Student: A phenylalanine sits on a strand of the target, beside a tyrosine and several basic residues. How does a binder take hold of a site like that? The target is a TonB-like protein from Kordia, and the binder is a 90-residue minibinder.

Target sequence: MKKFIITIACCFAIHISFAQKSTNMSTPKVSPNGTMNFSVMDNAPTFKKCNSADNPSYCTVSEIKSFLIQNISKDAAAVAALKSQKEKKAYIRFVINKSGSVENIGVRTESPVLKSKLTKILAQLPTFSSGSHNGTPVKASFGEFINLSDATIDPTSKTKF

Starting binder: SEEEKEFLRQWIEMLDEKEKERFAFAKDRFLSLIEEKIKNGEDIDAYALYFNVVRELKKKFKVKLDDFMEDLLWFLAQLLVKEAQERQRQ

Tutor: That is the target's Phe145, and the binder's first helix covers it with Phe7, Gln10, Trp11 and Met14. The fourth helix sets Phe68 against the target's Tyr91, Arg108 and Phe145, binder acids pair with Lys89, Arg93 and Arg108, and the third helix rests on the target loop around Pro32. All structures and binding changes here are computed, not measured.

Student: The first round changes the binder's Ala46 to Leu and Phe51 to Asn, both in the third helix. What happens?

Tutor: Predicted affinity increases. Leu46 grazes the target's Lys29, where alanine had no lasting contact, while Asn51 gives up the phenylalanine's packing on Pro32. The binder shifts, and its Tyr47 gains a hydrogen bond to the backbone of the target's Val30. That may be the benefit, though neither change can be credited alone. Both enter the parent sequence, the best design so far.

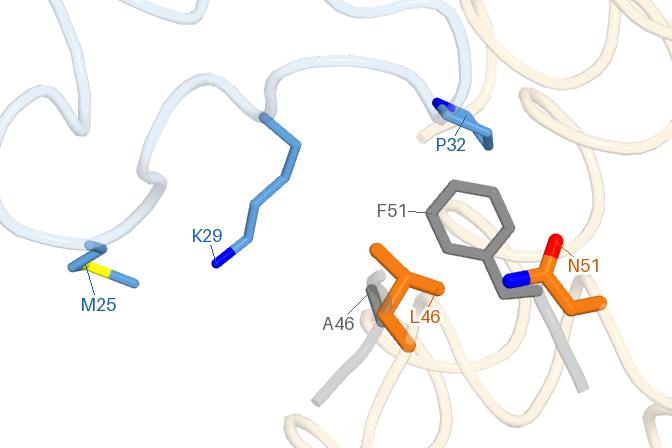
Ala46 to Leu and Phe51 to Asn, with old side chains gray, new ones orange and the target's Met25, Lys29 and Pro32 blue. These views use one predicted model apiece and draw its polar contacts as dashes; the description keeps to bonds found in a majority of the models.

Student: What about Phe7 to Leu with Phe68 to Leu?

Tutor: The pair is expected to hurt. Leu7 hardly reaches the target's Phe145, which Phe7 packed against. Leu68 still meets Tyr91 and Arg108, but a leucine probably covers those flat groups less well than a ring. The parent sequence stays.

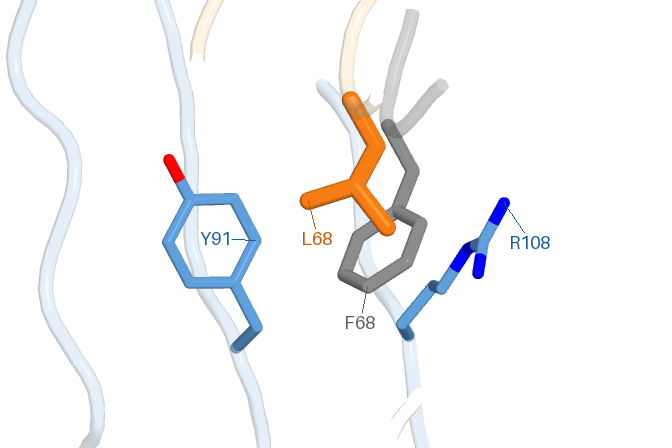
Phe68 to Leu, with the target's Tyr91 and Arg108.

Student: And Met14 to Ile with Glu70 to Pro?

Tutor: That is predicted to be harmless, but no improvement, so neither is kept. Ile14 still packs on the target's Arg108 and Phe145, while losing Lys89, Ala90 and a backbone hydrogen bond to Arg108. New packing by the binder's Phe7 and Phe68 may compensate. Position 70, in the fourth helix, has no steady contact either way.

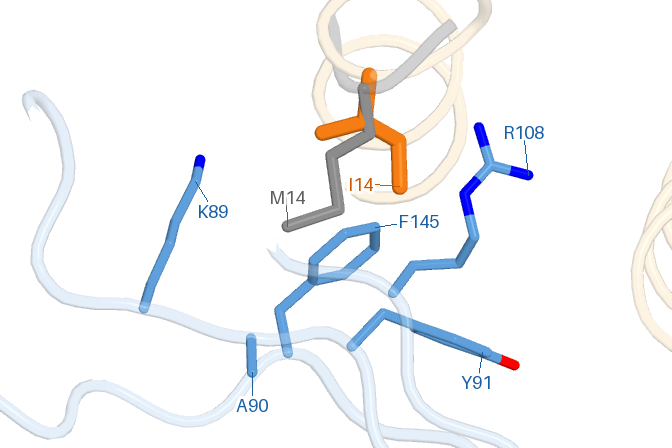
Met14 to Ile, with the target's Lys89, Ala90, Tyr91, Arg108 and Phe145.

Student: How does Ile44 to Val fare, in a binder loop?

Tutor: It is predicted to be helpful. Ile44 had no stable contact, whereas Val44 packs on the target's Met25 and forms backbone hydrogen bonds with Asn24 and Ser26. The binder's Ile38 and Asp43 also engage this stretch. Perhaps the smaller side chain lets the two backbones approach. Val44 joins the parent sequence.

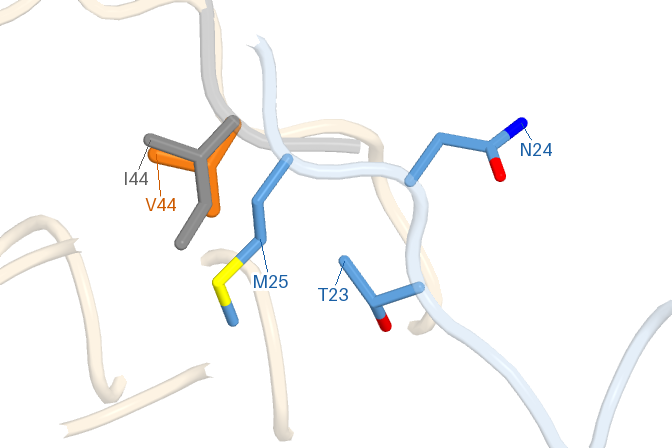
Ile44 to Val, with the old binder overlaid on the new pose by the target's Thr23, Asn24 and Met25.

Student: Next door is Asp43 to Asn, together with Trp74 to Ile.

Tutor: Predicted affinity decreases, and both are dropped. Asp43 hydrogen-bonded to the backbone of the target's Asn24, but Asn43 only skims Asn24 and Met25. In the fourth helix, Ile74 loses the tryptophan's packing on the target's Ser31 and Pro32. Rings stack well on proline, so either loss could matter.

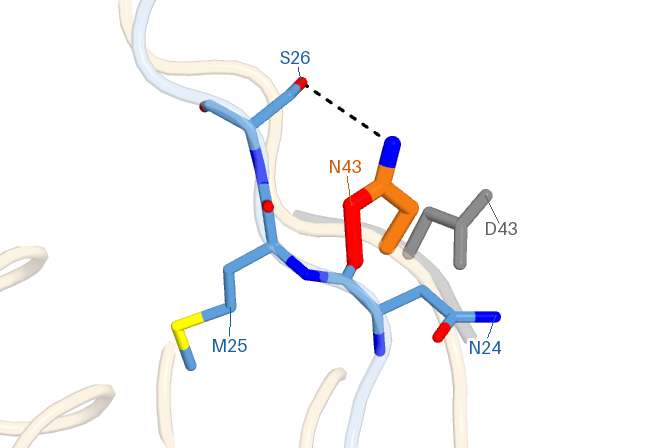
Asp43 to Asn, with the old binder overlaid on the new pose by the target's Asn24, Met25 and Ser26.

Student: What comes of Asp66 to Glu and Met69 to Thr?

Tutor: They are predicted to be harmful and are not kept. Glu66, in the loop before the fourth helix, preserves the salt bridge to the target's Arg108, and position 69 has no steady target contact before or after. The binder shifts and loses contacts with Asn24 and Met25, but nothing local explains why.

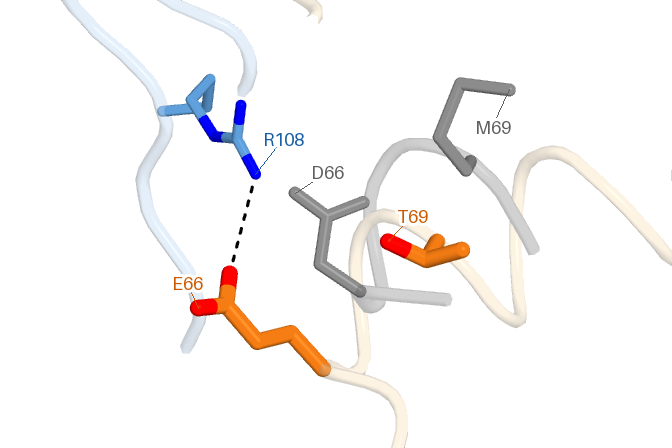
Asp66 to Glu and Met69 to Thr, with the target's Arg108.

Student: Suppose it is Asp66 to Lys, with Asp71 to Glu?

Tutor: This round is expected to hurt, so the parent sequence stands. Lys66 loses the salt bridge to the target's Arg108, as a positive side chain would. Glu71 keeps the bridge to Arg93 but lacks the aspartate's hydrogen bond to Tyr91. The charge reversal is a plausible cause, though it is not isolated.

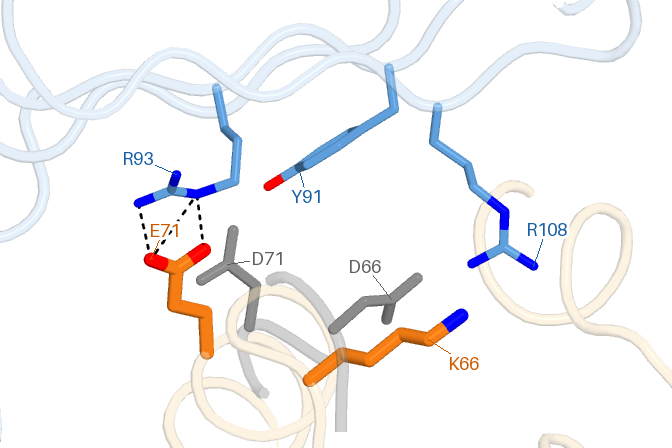
Asp66 to Lys and Asp71 to Glu, with the target's Tyr91, Arg93 and Arg108.

Student: And Val44 to Phe with Gln85 to Arg?

Tutor: Predicted affinity decreases, and neither is adopted. Phe44 loses valine's hold on the target's Asn24, Met25 and Ser26. Arg85, in the fourth helix, loses glutamine's packing and hydrogen bond with Met25. Larger side chains may leave that stretch no room to settle.

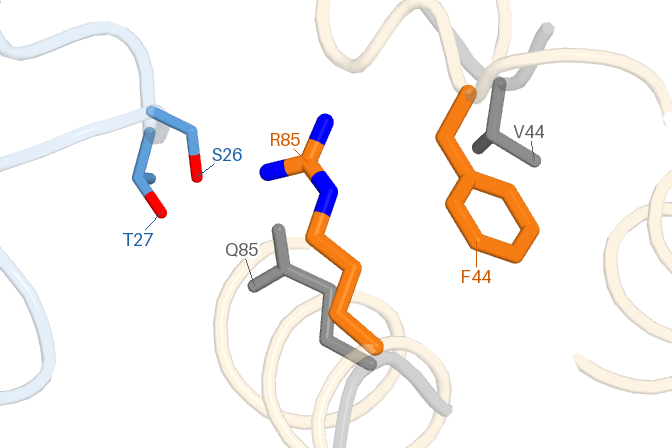
Val44 to Phe and Gln85 to Arg, with the old binder overlaid on the new pose by the target's Ser26 and Thr27.

Student: What does Gln10 to Arg do alone?

Tutor: The change is predicted to be harmful and is discarded. Arg10 still packs on the target's Phe145, but brings a positive charge near Lys89. The binder's Glu13 loses its salt bridge to that lysine, and Met14 slips off Lys89 and Ala90. Arginine seems to unsettle this basic edge of the site.

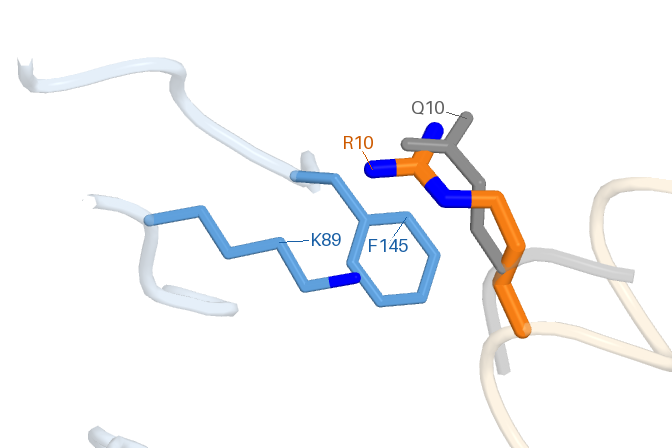
Gln10 to Arg, with the target's Lys89 and Phe145.

Student: How about Glu13 to Trp and Tyr50 to Met?

Tutor: Predicted affinity decreases sharply, and the parent sequence is retained. Trp13 trades the salt bridge with the target's Lys89 for packing on Glu87 and Lys89. Met50 scarcely meets Pro32, where the tyrosine ring rested. The binder takes a different pose, possibly because separate footholds weaken together.

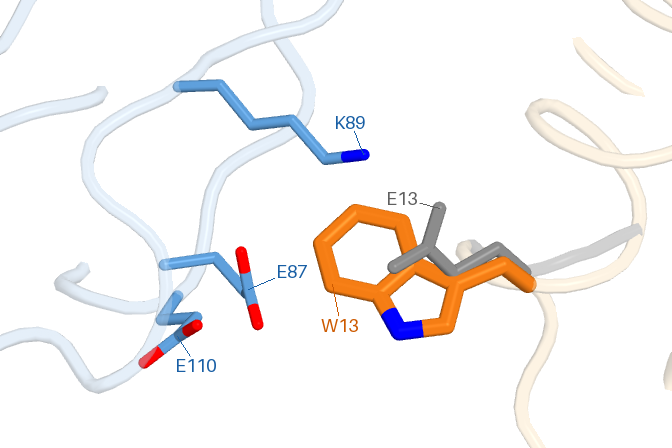
Glu13 to Trp, with the old binder overlaid on the new pose by the target's Glu87, Lys89 and Glu110.

Student: What if Gln10 to Arg comes with the binder's Arg89 to Asn?

Tutor: That is expected to hurt as well, and is set aside. Binder position 89 has no steady target contact in either form. Arg10 stays on the target's Phe145, while Glu13 and Met14 again lose hold of the target's Lys89, much as with arginine alone.

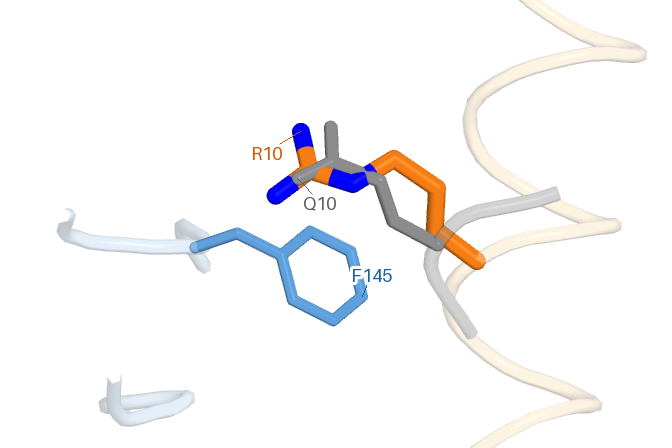
Gln10 to Arg, with the target's Phe145.

Student: And Trp11 to Asp with Asp43 to Gly?

Tutor: They are predicted to be very harmful and are rejected. No reliable pose emerges, so the new contacts are unknown. Trp11 packed on the target's Tyr91 and Phe145, and Asp43 held Asn24. Burying a charge against those rings is probably costly, although the glycine may contribute.

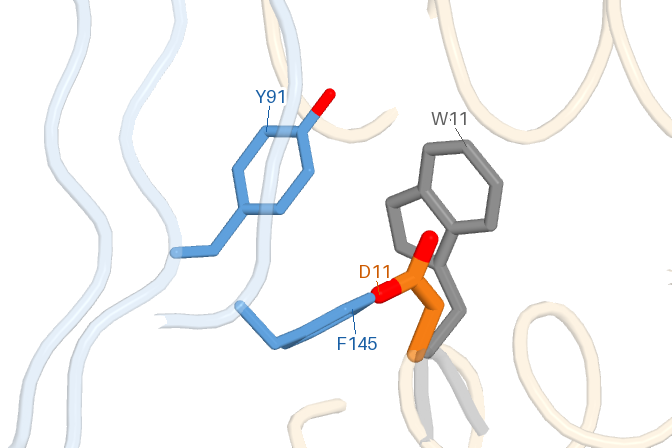
Trp11 to Asp, with the variant overlaid on the earlier pose by the target's Tyr91 and Phe145.

Student: What follows from Gln10 to Arg with Tyr47 to Lys?

Tutor: Predicted affinity decreases, so neither carries forward. In a different pose, Arg10 leaves the target's Phe145. Tyr47 lay along the target's Pro28, Val30, Ser31 and Pro32, whereas Lys47 only brushes Pro32. Since Arg10 is already unfavorable alone, the lysine's share is unclear.

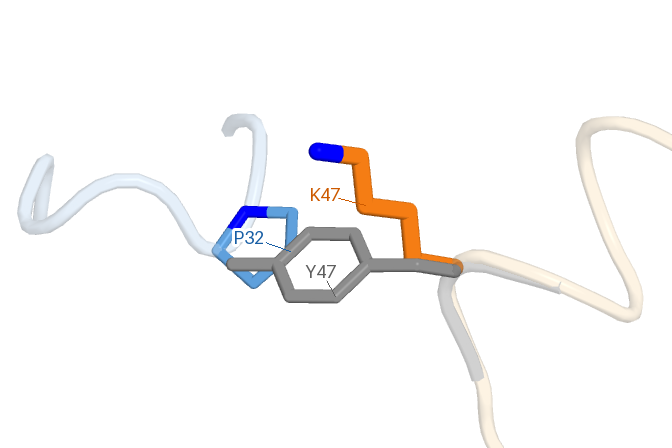
Tyr47 to Lys, with the old binder overlaid on the new pose by the target's Pro32.

Student: And Trp11 to Leu with Asp66 to Glu?

Tutor: This pair is expected to help, and both enter the parent sequence. Leu11 keeps the packing on the target's Tyr91 and Phe145, and Glu66 keeps the bridge to Arg108. The binder's Phe7 now reaches Tyr91, perhaps using room the tryptophan vacates, although contacts are lost too, including Glu13's bridge to Lys89. Glu66 also appeared in an unfavorable pair, which hints at leucine as the cause without proving it.

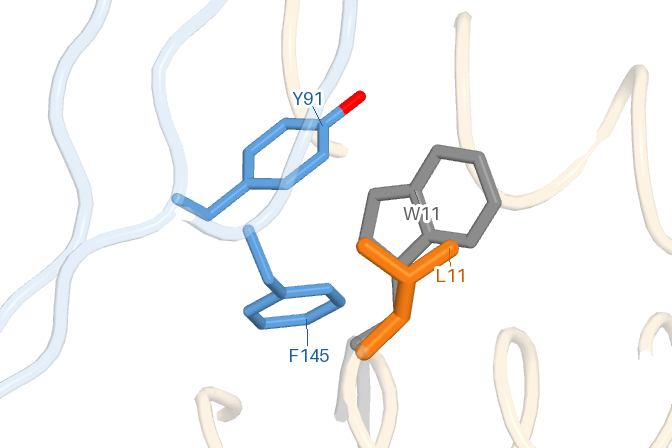
Trp11 to Leu, with the old binder overlaid on the new pose by the target's Tyr91 and Phe145.

Student: What about Phe68 to Gln and Glu70 to Asp?

Tutor: Predicted affinity decreases greatly, and both are left out. Gln68 hydrogen-bonds to the target's Arg108 and touches Arg93 and Gly106, but abandons Tyr91. Glu70, which in this parent sequence hydrogen-bonds to the target's Asn33, becomes an aspartate that hardly reaches it. The new polar contact probably cannot replace the aromatic packing.

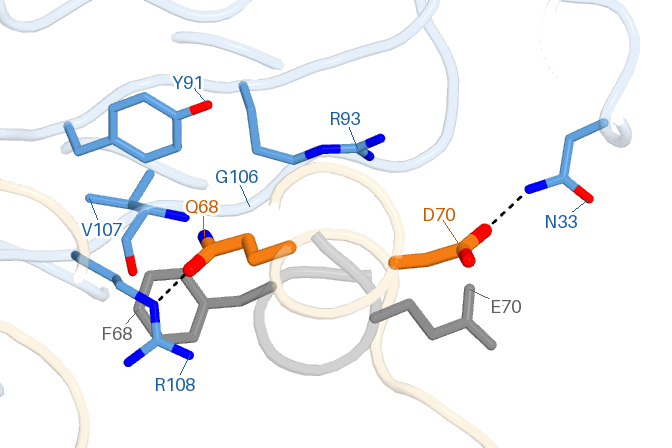
Phe68 to Gln and Glu70 to Asp, with the target's Asn33, Tyr91, Arg93, Gly106, Val107 and Arg108.

Student: And Tyr47 to Lys with Asp71 to Glu?

Tutor: Together they are predicted to be harmless, without a gain, so the parent sequence stays. Lys47 loses the hydrogen bond to the target's Val30 and only grazes that loop, while Glu71 keeps the bridge to Arg93. Their apparent tolerance here points toward Arg10 and Lys66 in the earlier pairings, though the parent sequence has changed since.

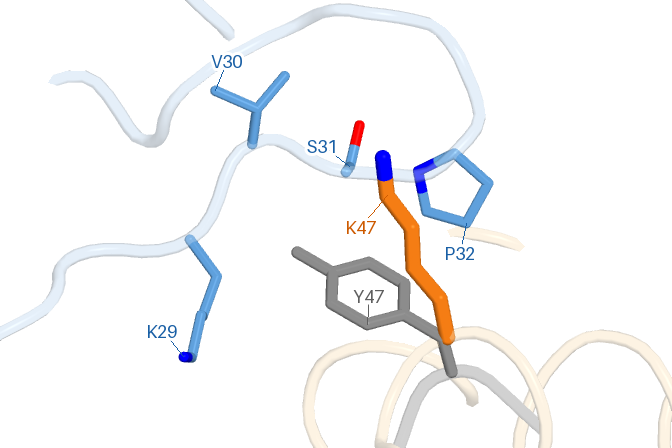
Tyr47 to Lys, with the target's Lys29, Val30, Ser31 and Pro32.

Student: Which design comes out best overall?

Tutor: The one carrying Trp11 to Leu, Ile44 to Val, Ala46 to Leu, Phe51 to Asn and Asp66 to Glu. Its predicted affinity is far above the starting binder's, and its modelled interface is confident.

Final binder: SEEEKEFLRQLIEMLDEKEKERFAFAKDRFLSLIEEKIKNGEDVDLYALYNNVVRELKKKFKVKLEDFMEDLLWFLAQLLVKEAQERQRQ

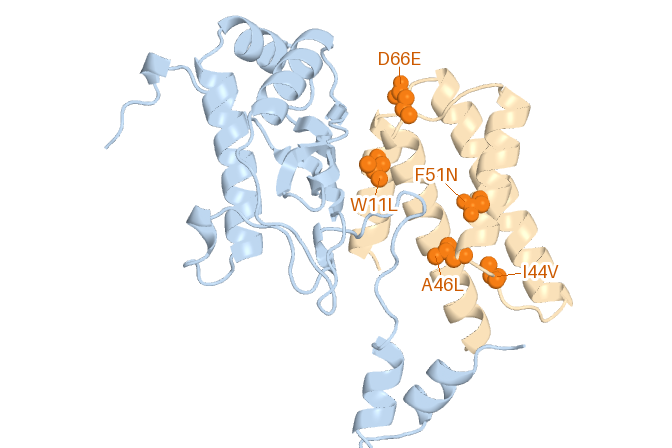
The final complex, with the target pale blue, the binder pale orange and the changed side chains as orange spheres.

Student: So what does this target want from a binder?

Tutor: The predictions favor a nonpolar cover over the target's Tyr91 and Phe145 and along Arg108: phenylalanine at binder positions 7 and 68, leucine at 11, and methionine at 14, where isoleucine seems tolerated. Around it they favor acids, with Glu19 and Glu66 facing Arg108, and Asp67 and Asp71 facing Arg93. Neutral Gln10 hydrogen-bonds to Lys89.

On the target's loop, they favor the rings of Tyr50 and Trp74 against Pro32, and Glu70 reaching Asn33, while Tyr47 looks more replaceable. Valine is preferred at 44, although its contacts with the target's Asn24 to Ser26 do not persist in the final model.

They disfavor arginine at 10. With less certainty, because those changes came in pairs, they also argue against a positive charge at 66, a charge at 11, a bulky ring at 44, and losing the rings at 7, 50, 68 or 74.